Nanobody variants against the KH domain of ribosomal protein uS3

The target was the KH type-2 domain of small ribosomal subunit protein uS3 from Salinispora tropica.

Target sequence: IRRMMSKGLERAGISKVDIERTRDRVRVDIHTARPGIVIGRKGAEADRIRGKLEKLTGKQVQLNIIEVK

Starting nanobody, numbered sequentially along the chain: QVQLVESGGGLVQAGGSLRLACIASGRTSSLKTMAWFRQAPGKEREFVAAIFLGLGINYYGESVKGRFTISRDNAKNTVYLQMNRLKPEDTAVYFCAALREYTDGVHRPGAVDFWGQGTQVTVSS

The predicted pose of the binder on its target:
Amino acid sequence: IRRMMSKGLERAGISKVDIERTRDRVRVDIHTARPGIVIGRKGAEADRIRGKLEKLTGKQVQLNIIEVK
Amino acid sequence: QVQLVESGGGLVQAGGSLRLACIASGRTSSLKTMAWFRQAPGKEREFVAAIFLGLGINYYGESVKGRFTISRDNAKNTVYLQMNRLKPEDTAVYFCAALREYTDGVHRPGAVDFWGQGTQVTVSS
């Protein structure tokens, strides 16, 4: 998961990625200085990221985008 | 036309918790994003958090970093803001907001299509 975040989103200024897993669900917190890049137009980038994470983990993903300085 | 009604505000001691609720009514099927903003006296309205309905994506502003959680009740048109570890600087009128689109500009008040009346949150030291 962390490698995928690093590779695909270098321009987003991601400072931290927190991952919390349960049996059925994964919560992924993306800490970014540039939330607009992570969200994308009409949320398309964030939706794409969430979809890739669901495919990779086989679990439901709650994606949280957290703005940092 | 959409109406937003906030509840759950009040007075709480520093370190405490409150849960705000926002109930949307009217033509709510067009709503894609709901959000919370806040406005302290003498300051501009500040983005707090947003939920992109149907996408499973939440967005949090810098100032609330890990202390606030936005959520929704899927069976109702209700969005919650759980506020933990409250600080005196969280004192503000909290406004519910709704948008007809998903947008990376949700943090800007000008992107909001509908506003609630606001609910006062006061955090004492």

All structures and binding outcomes here were predicted by computation, and none was measured.

The first variant changed the binder's phenylalanine 52 to tryptophan and aspartate 104 to threonine, and predicted binding was much weaker than for the starting design. Phe52 in CDR2 and Asp104 in CDR3 had both rested against target Ile39, with Asp104 also meeting target Gly36. The variant could not be placed reliably. A larger ring or a branched side chain may have crowded this shared patch.

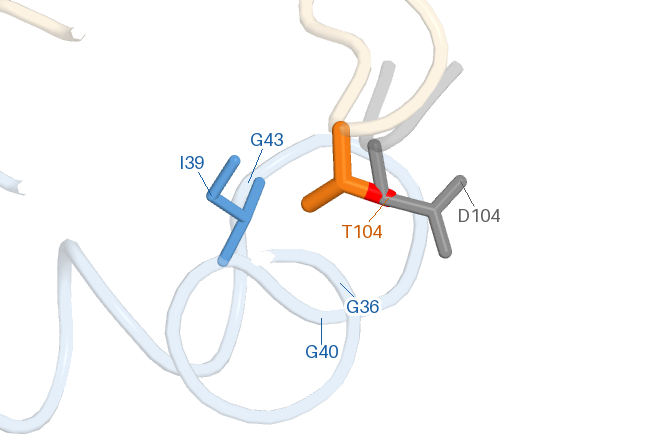
Aspartate 104 to threonine, overlaid on the earlier pose near target Gly36 and Ile39, with the old side chain gray, the new one orange and target residues blue. Dashes in these pictures mark polar contacts in a single prediction; only those that persist from model to model count as bonds in the text.

Mutating isoleucine 57 to leucine and valine 106 to proline also left predicted binding far weaker, with no dependable model of the complex. Ile57 in CDR2 had contacted target Ala46, Asp47 and Leu63. Val106 had no consistent contact, but proline restricts the backbone and could have reshaped CDR3.

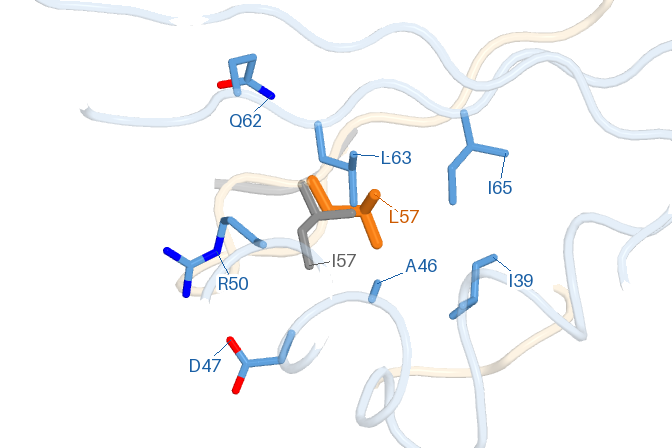
Isoleucine 57 to leucine, near target Ala46, Asp47 and Leu63.

With glutamate 101 to leucine and aspartate 104 to glutamate, predicted binding weakened sharply. Glu101 in CDR3 had only grazed target Lys42, though its charge may have complemented that lysine, and the longer acid at 104 may have fitted poorly against target Gly36 and Ile39. The pose was too uncertain to check either idea.

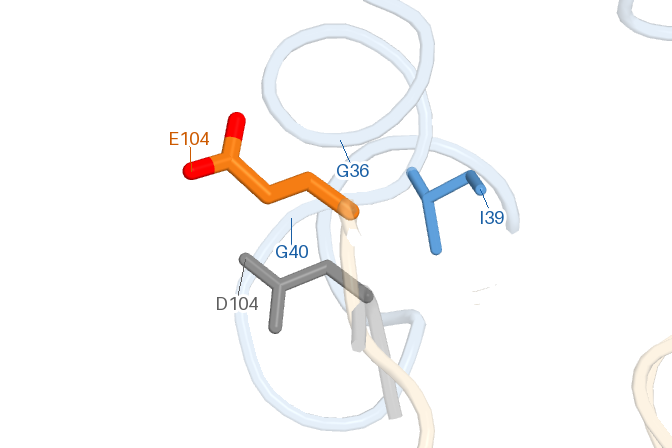
Aspartate 104 to glutamate, near target Gly36, Ile39 and Gly40.

Tyrosine 59 to leucine, with threonine 103 to asparagine, left predicted binding about unchanged. Tyr59 in CDR2 had covered target Pro35, Ile39 and Ile65 and hydrogen-bonded to Glu67, whereas leucine reached only Ile65. Asn103 in CDR3 stayed peripheral, brushing target Ile39. Framework Glu62 traded its packing and salt bridge with target Lys69 for a hydrogen bond to that residue's backbone. A smaller hydrophobic residue seemed adequate at 59, but the starting design remained the running best.

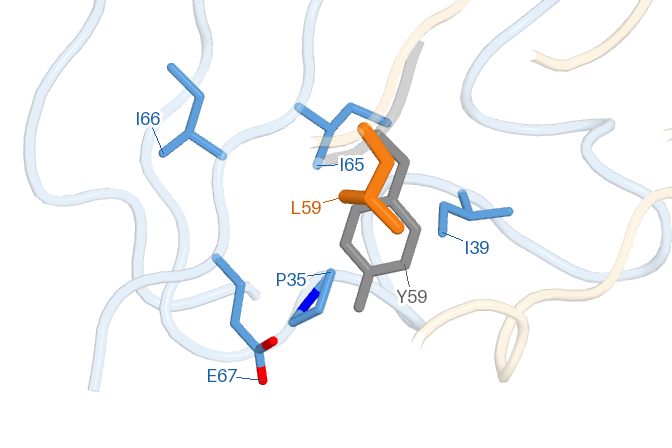
Tyrosine 59 to leucine, near target Pro35, Ile39, Ile65 and Glu67.

The next variant combined phenylalanine 52 to isoleucine with tyrosine 102 to glutamine and had much weaker predicted binding. It removed the aromatic rings that had lain against target Ile39 and, from CDR3, against target Lys42. No credible pose emerged, and either loss could have been responsible.

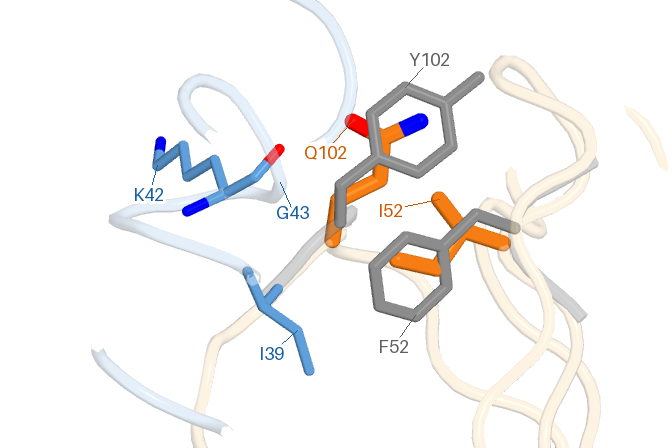
Tyrosine 102 to glutamine and phenylalanine 52 to isoleucine, near target Ile39 and Lys42.

Isoleucine 57 to leucine, this time with tyrosine 102 to arginine, gave stronger predicted binding and became the running best. Leu57 kept target Ala46 and Leu63, left Asp47 and reached Ile65. Arg102 lay against target Lys42 as tyrosine had, presumably through its long hydrocarbon stem, while binder Glu62 lost its salt bridge to target Lys69. These contacts did not clearly explain the gain. Leucine was evidently tolerated, however, which cast suspicion on Pro106 in the earlier pairing.

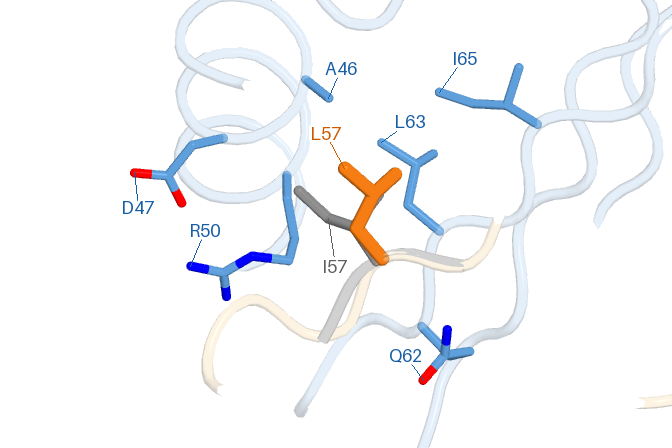
Isoleucine 57 to leucine, near target Ala46, Leu63 and Ile65.

On that background, leucine 57 to glutamine and asparagine 58 to tyrosine made predicted binding far weaker and the pose unreliable. Glutamine brought a polar group to a hydrophobic site. Asn58 in CDR2 had formed backbone hydrogen bonds with target Leu63 and Ile65, pairing like a neighboring β-strand, and a bulky ring may have disturbed that alignment.

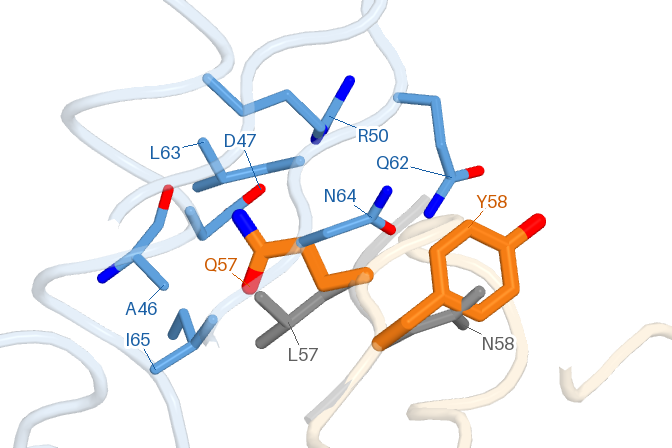
Leucine 57 to glutamine and asparagine 58 to tyrosine, overlaid on the earlier pose near target Ala46, Leu63 and Ile65.

Predicted binding was also much weaker after asparagine 58 to aspartate and arginine 102 to asparagine, and the model found no convincing placement. Aspartate preserved the size of Asn58 but put a charge beside the paired strands, while Asn102 may have been too short to lie along target Lys42.

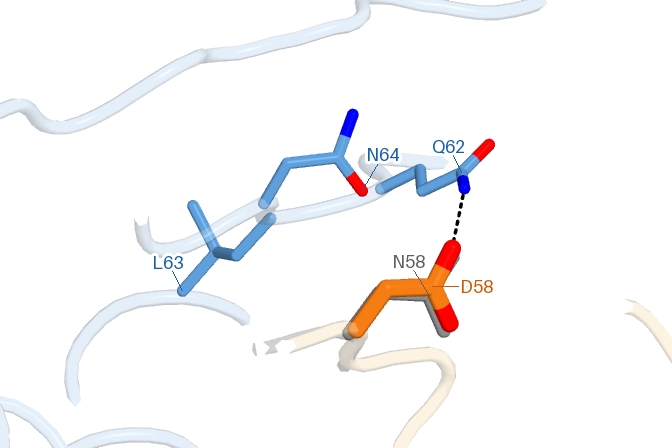
Asparagine 58 to aspartate, near target Gln62, Leu63 and Asn64.

Asparagine 58 to tyrosine together with tyrosine 59 to tryptophan greatly weakened predicted binding. Both enlarged the segment that had run along the target strand and covered its Pro35, Ile39 and Ile65. Crowding was plausible, but there was no trustworthy structure to confirm it.

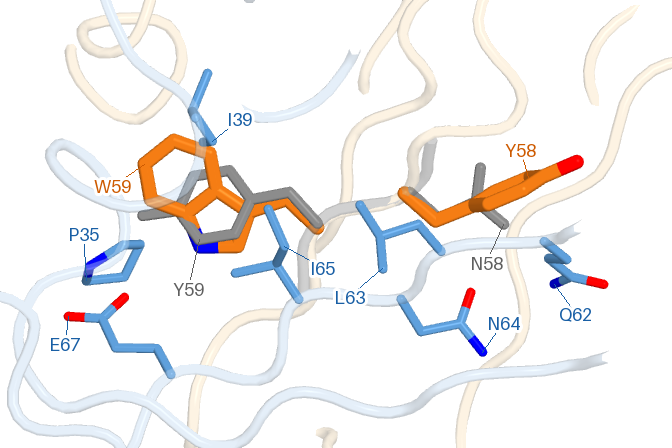
Asparagine 58 to tyrosine and tyrosine 59 to tryptophan, near target Pro35, Ile39, Leu63 and Ile65.

Leucine 55 to glutamate and aspartate 104 to serine made little difference to predicted binding, and neither was kept. Glu55 in CDR2 retained the backbone hydrogen bond to target Arg50 but lost leucine's contact with Asp47. Ser104 touched target Ile39 but no longer Gly36, and binder Gly56 lost its hydrogen bond to target Gln62. Salt bridges from binder Glu62 to target Lys69 and from binder Arg102 to target Asp47 may have offset these losses.

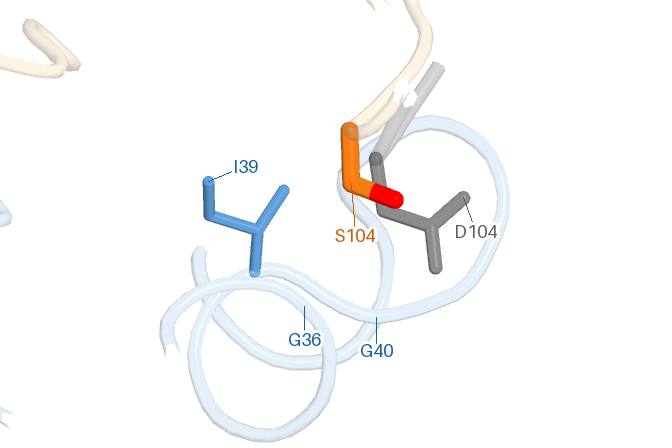
Aspartate 104 to serine, near target Gly36, Ile39 and Gly40.

Pairing phenylalanine 52 to isoleucine with tyrosine 59 to asparagine produced far weaker predicted binding and no settled pose. Both rings had contacted target Ile39, so replacing them together probably left this hydrophobic patch poorly covered.

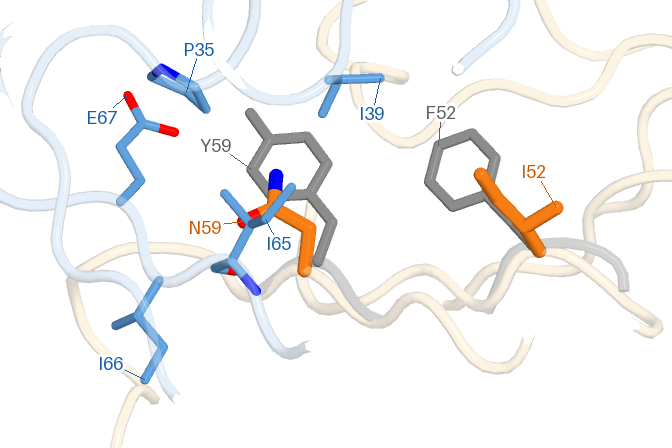
Tyrosine 59 to asparagine and phenylalanine 52 to isoleucine, overlaid on the earlier pose near target Pro35, Ile39 and Ile65.

For tyrosine 59 to glutamate with aspartate 104 to serine, predicted binding was again much weaker and the placement uncertain. Ser104 had been tolerated on this same background, making Glu59 the likelier cause. It would have put an acid over the hydrophobic patch and near target Glu67, where tyrosine had made a hydrogen bond.

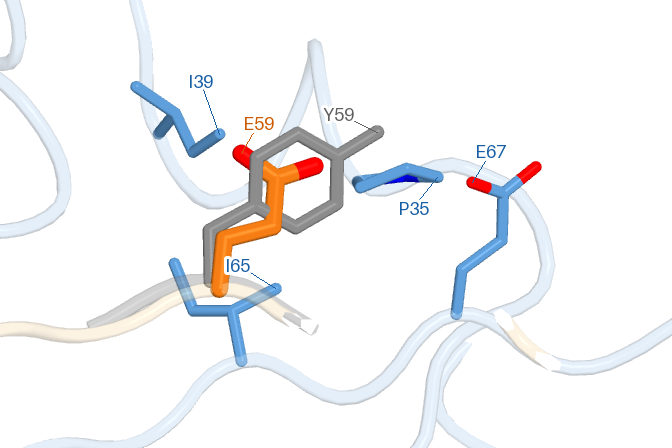
Tyrosine 59 to glutamate, overlaid on the earlier pose near target Pro35, Ile39, Ile65 and Glu67.

Leucine 55 to methionine and leucine 57 to isoleucine strengthened predicted binding, and both were carried forward. Met55 preserved the contact with target Asp47 and the backbone hydrogen bond to Arg50. The restored Ile57 gave up target Ile65 but added Asp47 and Arg50 alongside Ala46 and Leu63, and binder Glu62 regained its salt bridge to target Lys69. The pair may have fitted the target helix more closely. Since Ile57 was the starting residue, the reversal also suggested that Arg102 had supplied the earlier gain.

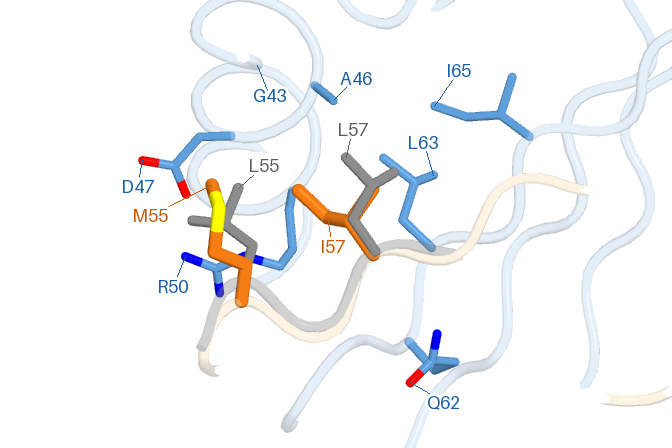
Leucine 57 to isoleucine and leucine 55 to methionine, near target Ala46, Asp47, Arg50 and Leu63.

Glycine 56 to histidine and aspartate 104 to arginine yielded stronger predicted binding, making this the running best. His56 in CDR2 kept its backbone hydrogen bonds to target Gln62 and Leu63 and added packing against Gln62, where glycine had offered no side chain. Arg104 extended across target Gly36 and Ile39 to Gly40, although binder Ile57 lost touch with target Arg50. Both mutations covered more surface, and their contributions could not be separated.

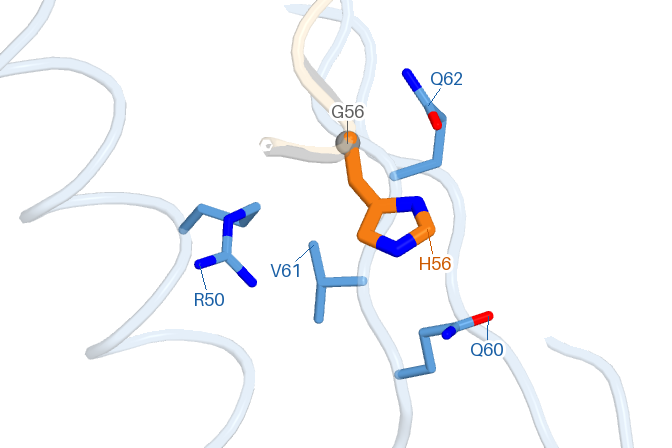
Glycine 56 to histidine, near target Gln60, Val61 and Gln62.

Changing methionine 55 to glutamate and arginine 102 to glutamine made predicted binding much weaker. Glu55 lost the packing and the hydrogen bond to target Arg50, and its negative charge sat close to target Asp47. Gln102 hydrogen-bonded to the backbone of target Lys42 instead of lying against it, and binder His56 gained contact with target Gln60. Glu55 had been tolerated earlier, when Arg102 paired with Asp47, so the repulsion may have mattered more without that arginine.

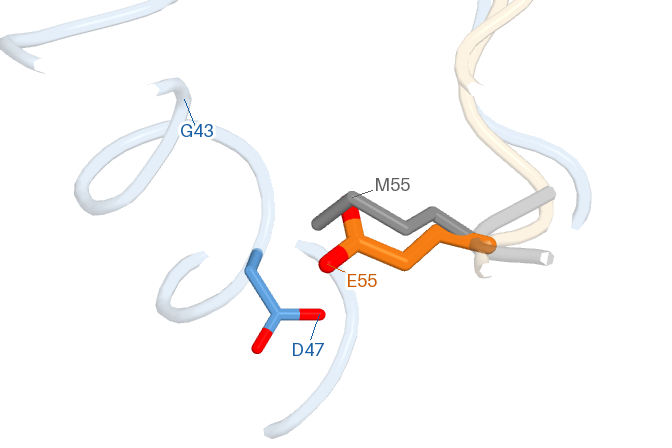
Methionine 55 to glutamate, near target Gly43 and Asp47.

Far weaker predicted binding followed phenylalanine 52 to isoleucine and asparagine 58 to arginine. The variant removed the ring beside target Ile39 and put a long, charged side chain in the strand-pairing segment, and it had no reliable pose. Each position had changed only in much weaker variants, though never alone.

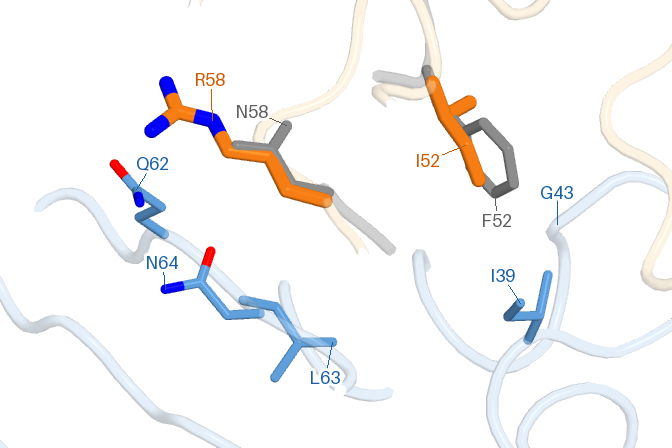
Asparagine 58 to arginine and phenylalanine 52 to isoleucine, near target Ile39, Leu63 and Asn64.

With methionine 55 to leucine and arginine 104 to serine, predicted binding was weaker. Leu55 held the backbone hydrogen bond to target Arg50 but missed Asp47, and Ser104 kept target Ile39 while losing Gly36 and Gly40. Reduced coverage at either site could have accounted for the drop.

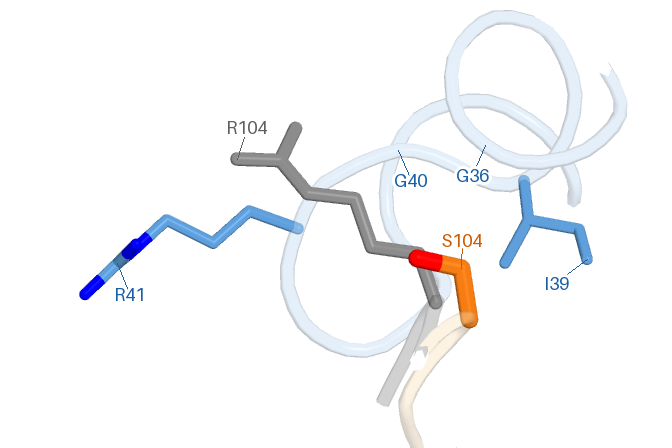
Arginine 104 to serine, near target Gly36, Ile39 and Gly40.

The best design overall was the variant that introduced His56 and Arg104, and it also carried Met55 and Arg102. Its modelled interface was confident, and its predicted binding was far stronger than that of the starting design.

Final sequence: QVQLVESGGGLVQAGGSLRLACIASGRTSSLKTMAWFRQAPGKEREFVAAIFLGMHINYYGESVKGRFTISRDNAKNTVYLQMNRLKPEDTAVYFCAALRERTRGVHRPGAVDFWGQGTQVTVSS

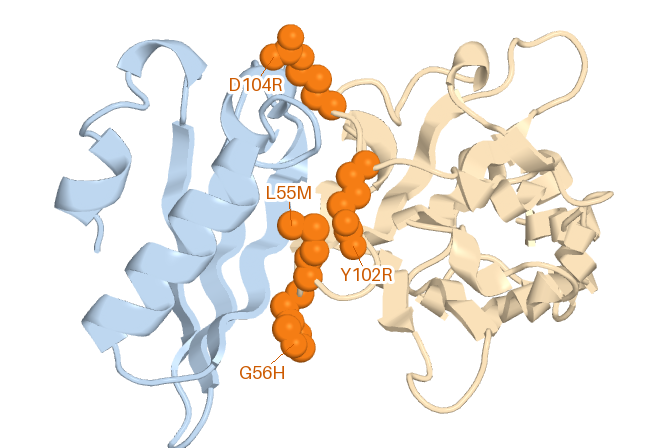
The whole final complex, with the target pale blue, the binder pale orange and the side chains that differ from the start as orange spheres.

Taken together, the predictions favored a binder that paired its backbone with the target strand from Leu63 to Glu67, through positions 56, 58 and 60, and covered the hydrophobic surface beside it. They favored Phe52 against target Ile39, Asn58 left intact, isoleucine or leucine at 57 against target Ala46 and Leu63, and tyrosine or leucine at 59 against target Ile65. At the edges, the best combination had Met55 at target Asp47, His56 at target Gln62, and long arginine side chains at 102 and 104 against target Lys42 and the stretch from Gly36 to Gly40. The salt bridge from binder Glu62 to target Lys69 appeared dispensable. The predictions disfavored glutamine at 57, asparagine, glutamate or tryptophan at 59, glutamine or asparagine at 102, proline at 106, and an acid at 55 without Arg102 nearby. Because every variant carried two mutations, these preferences remained inferences about the individual positions.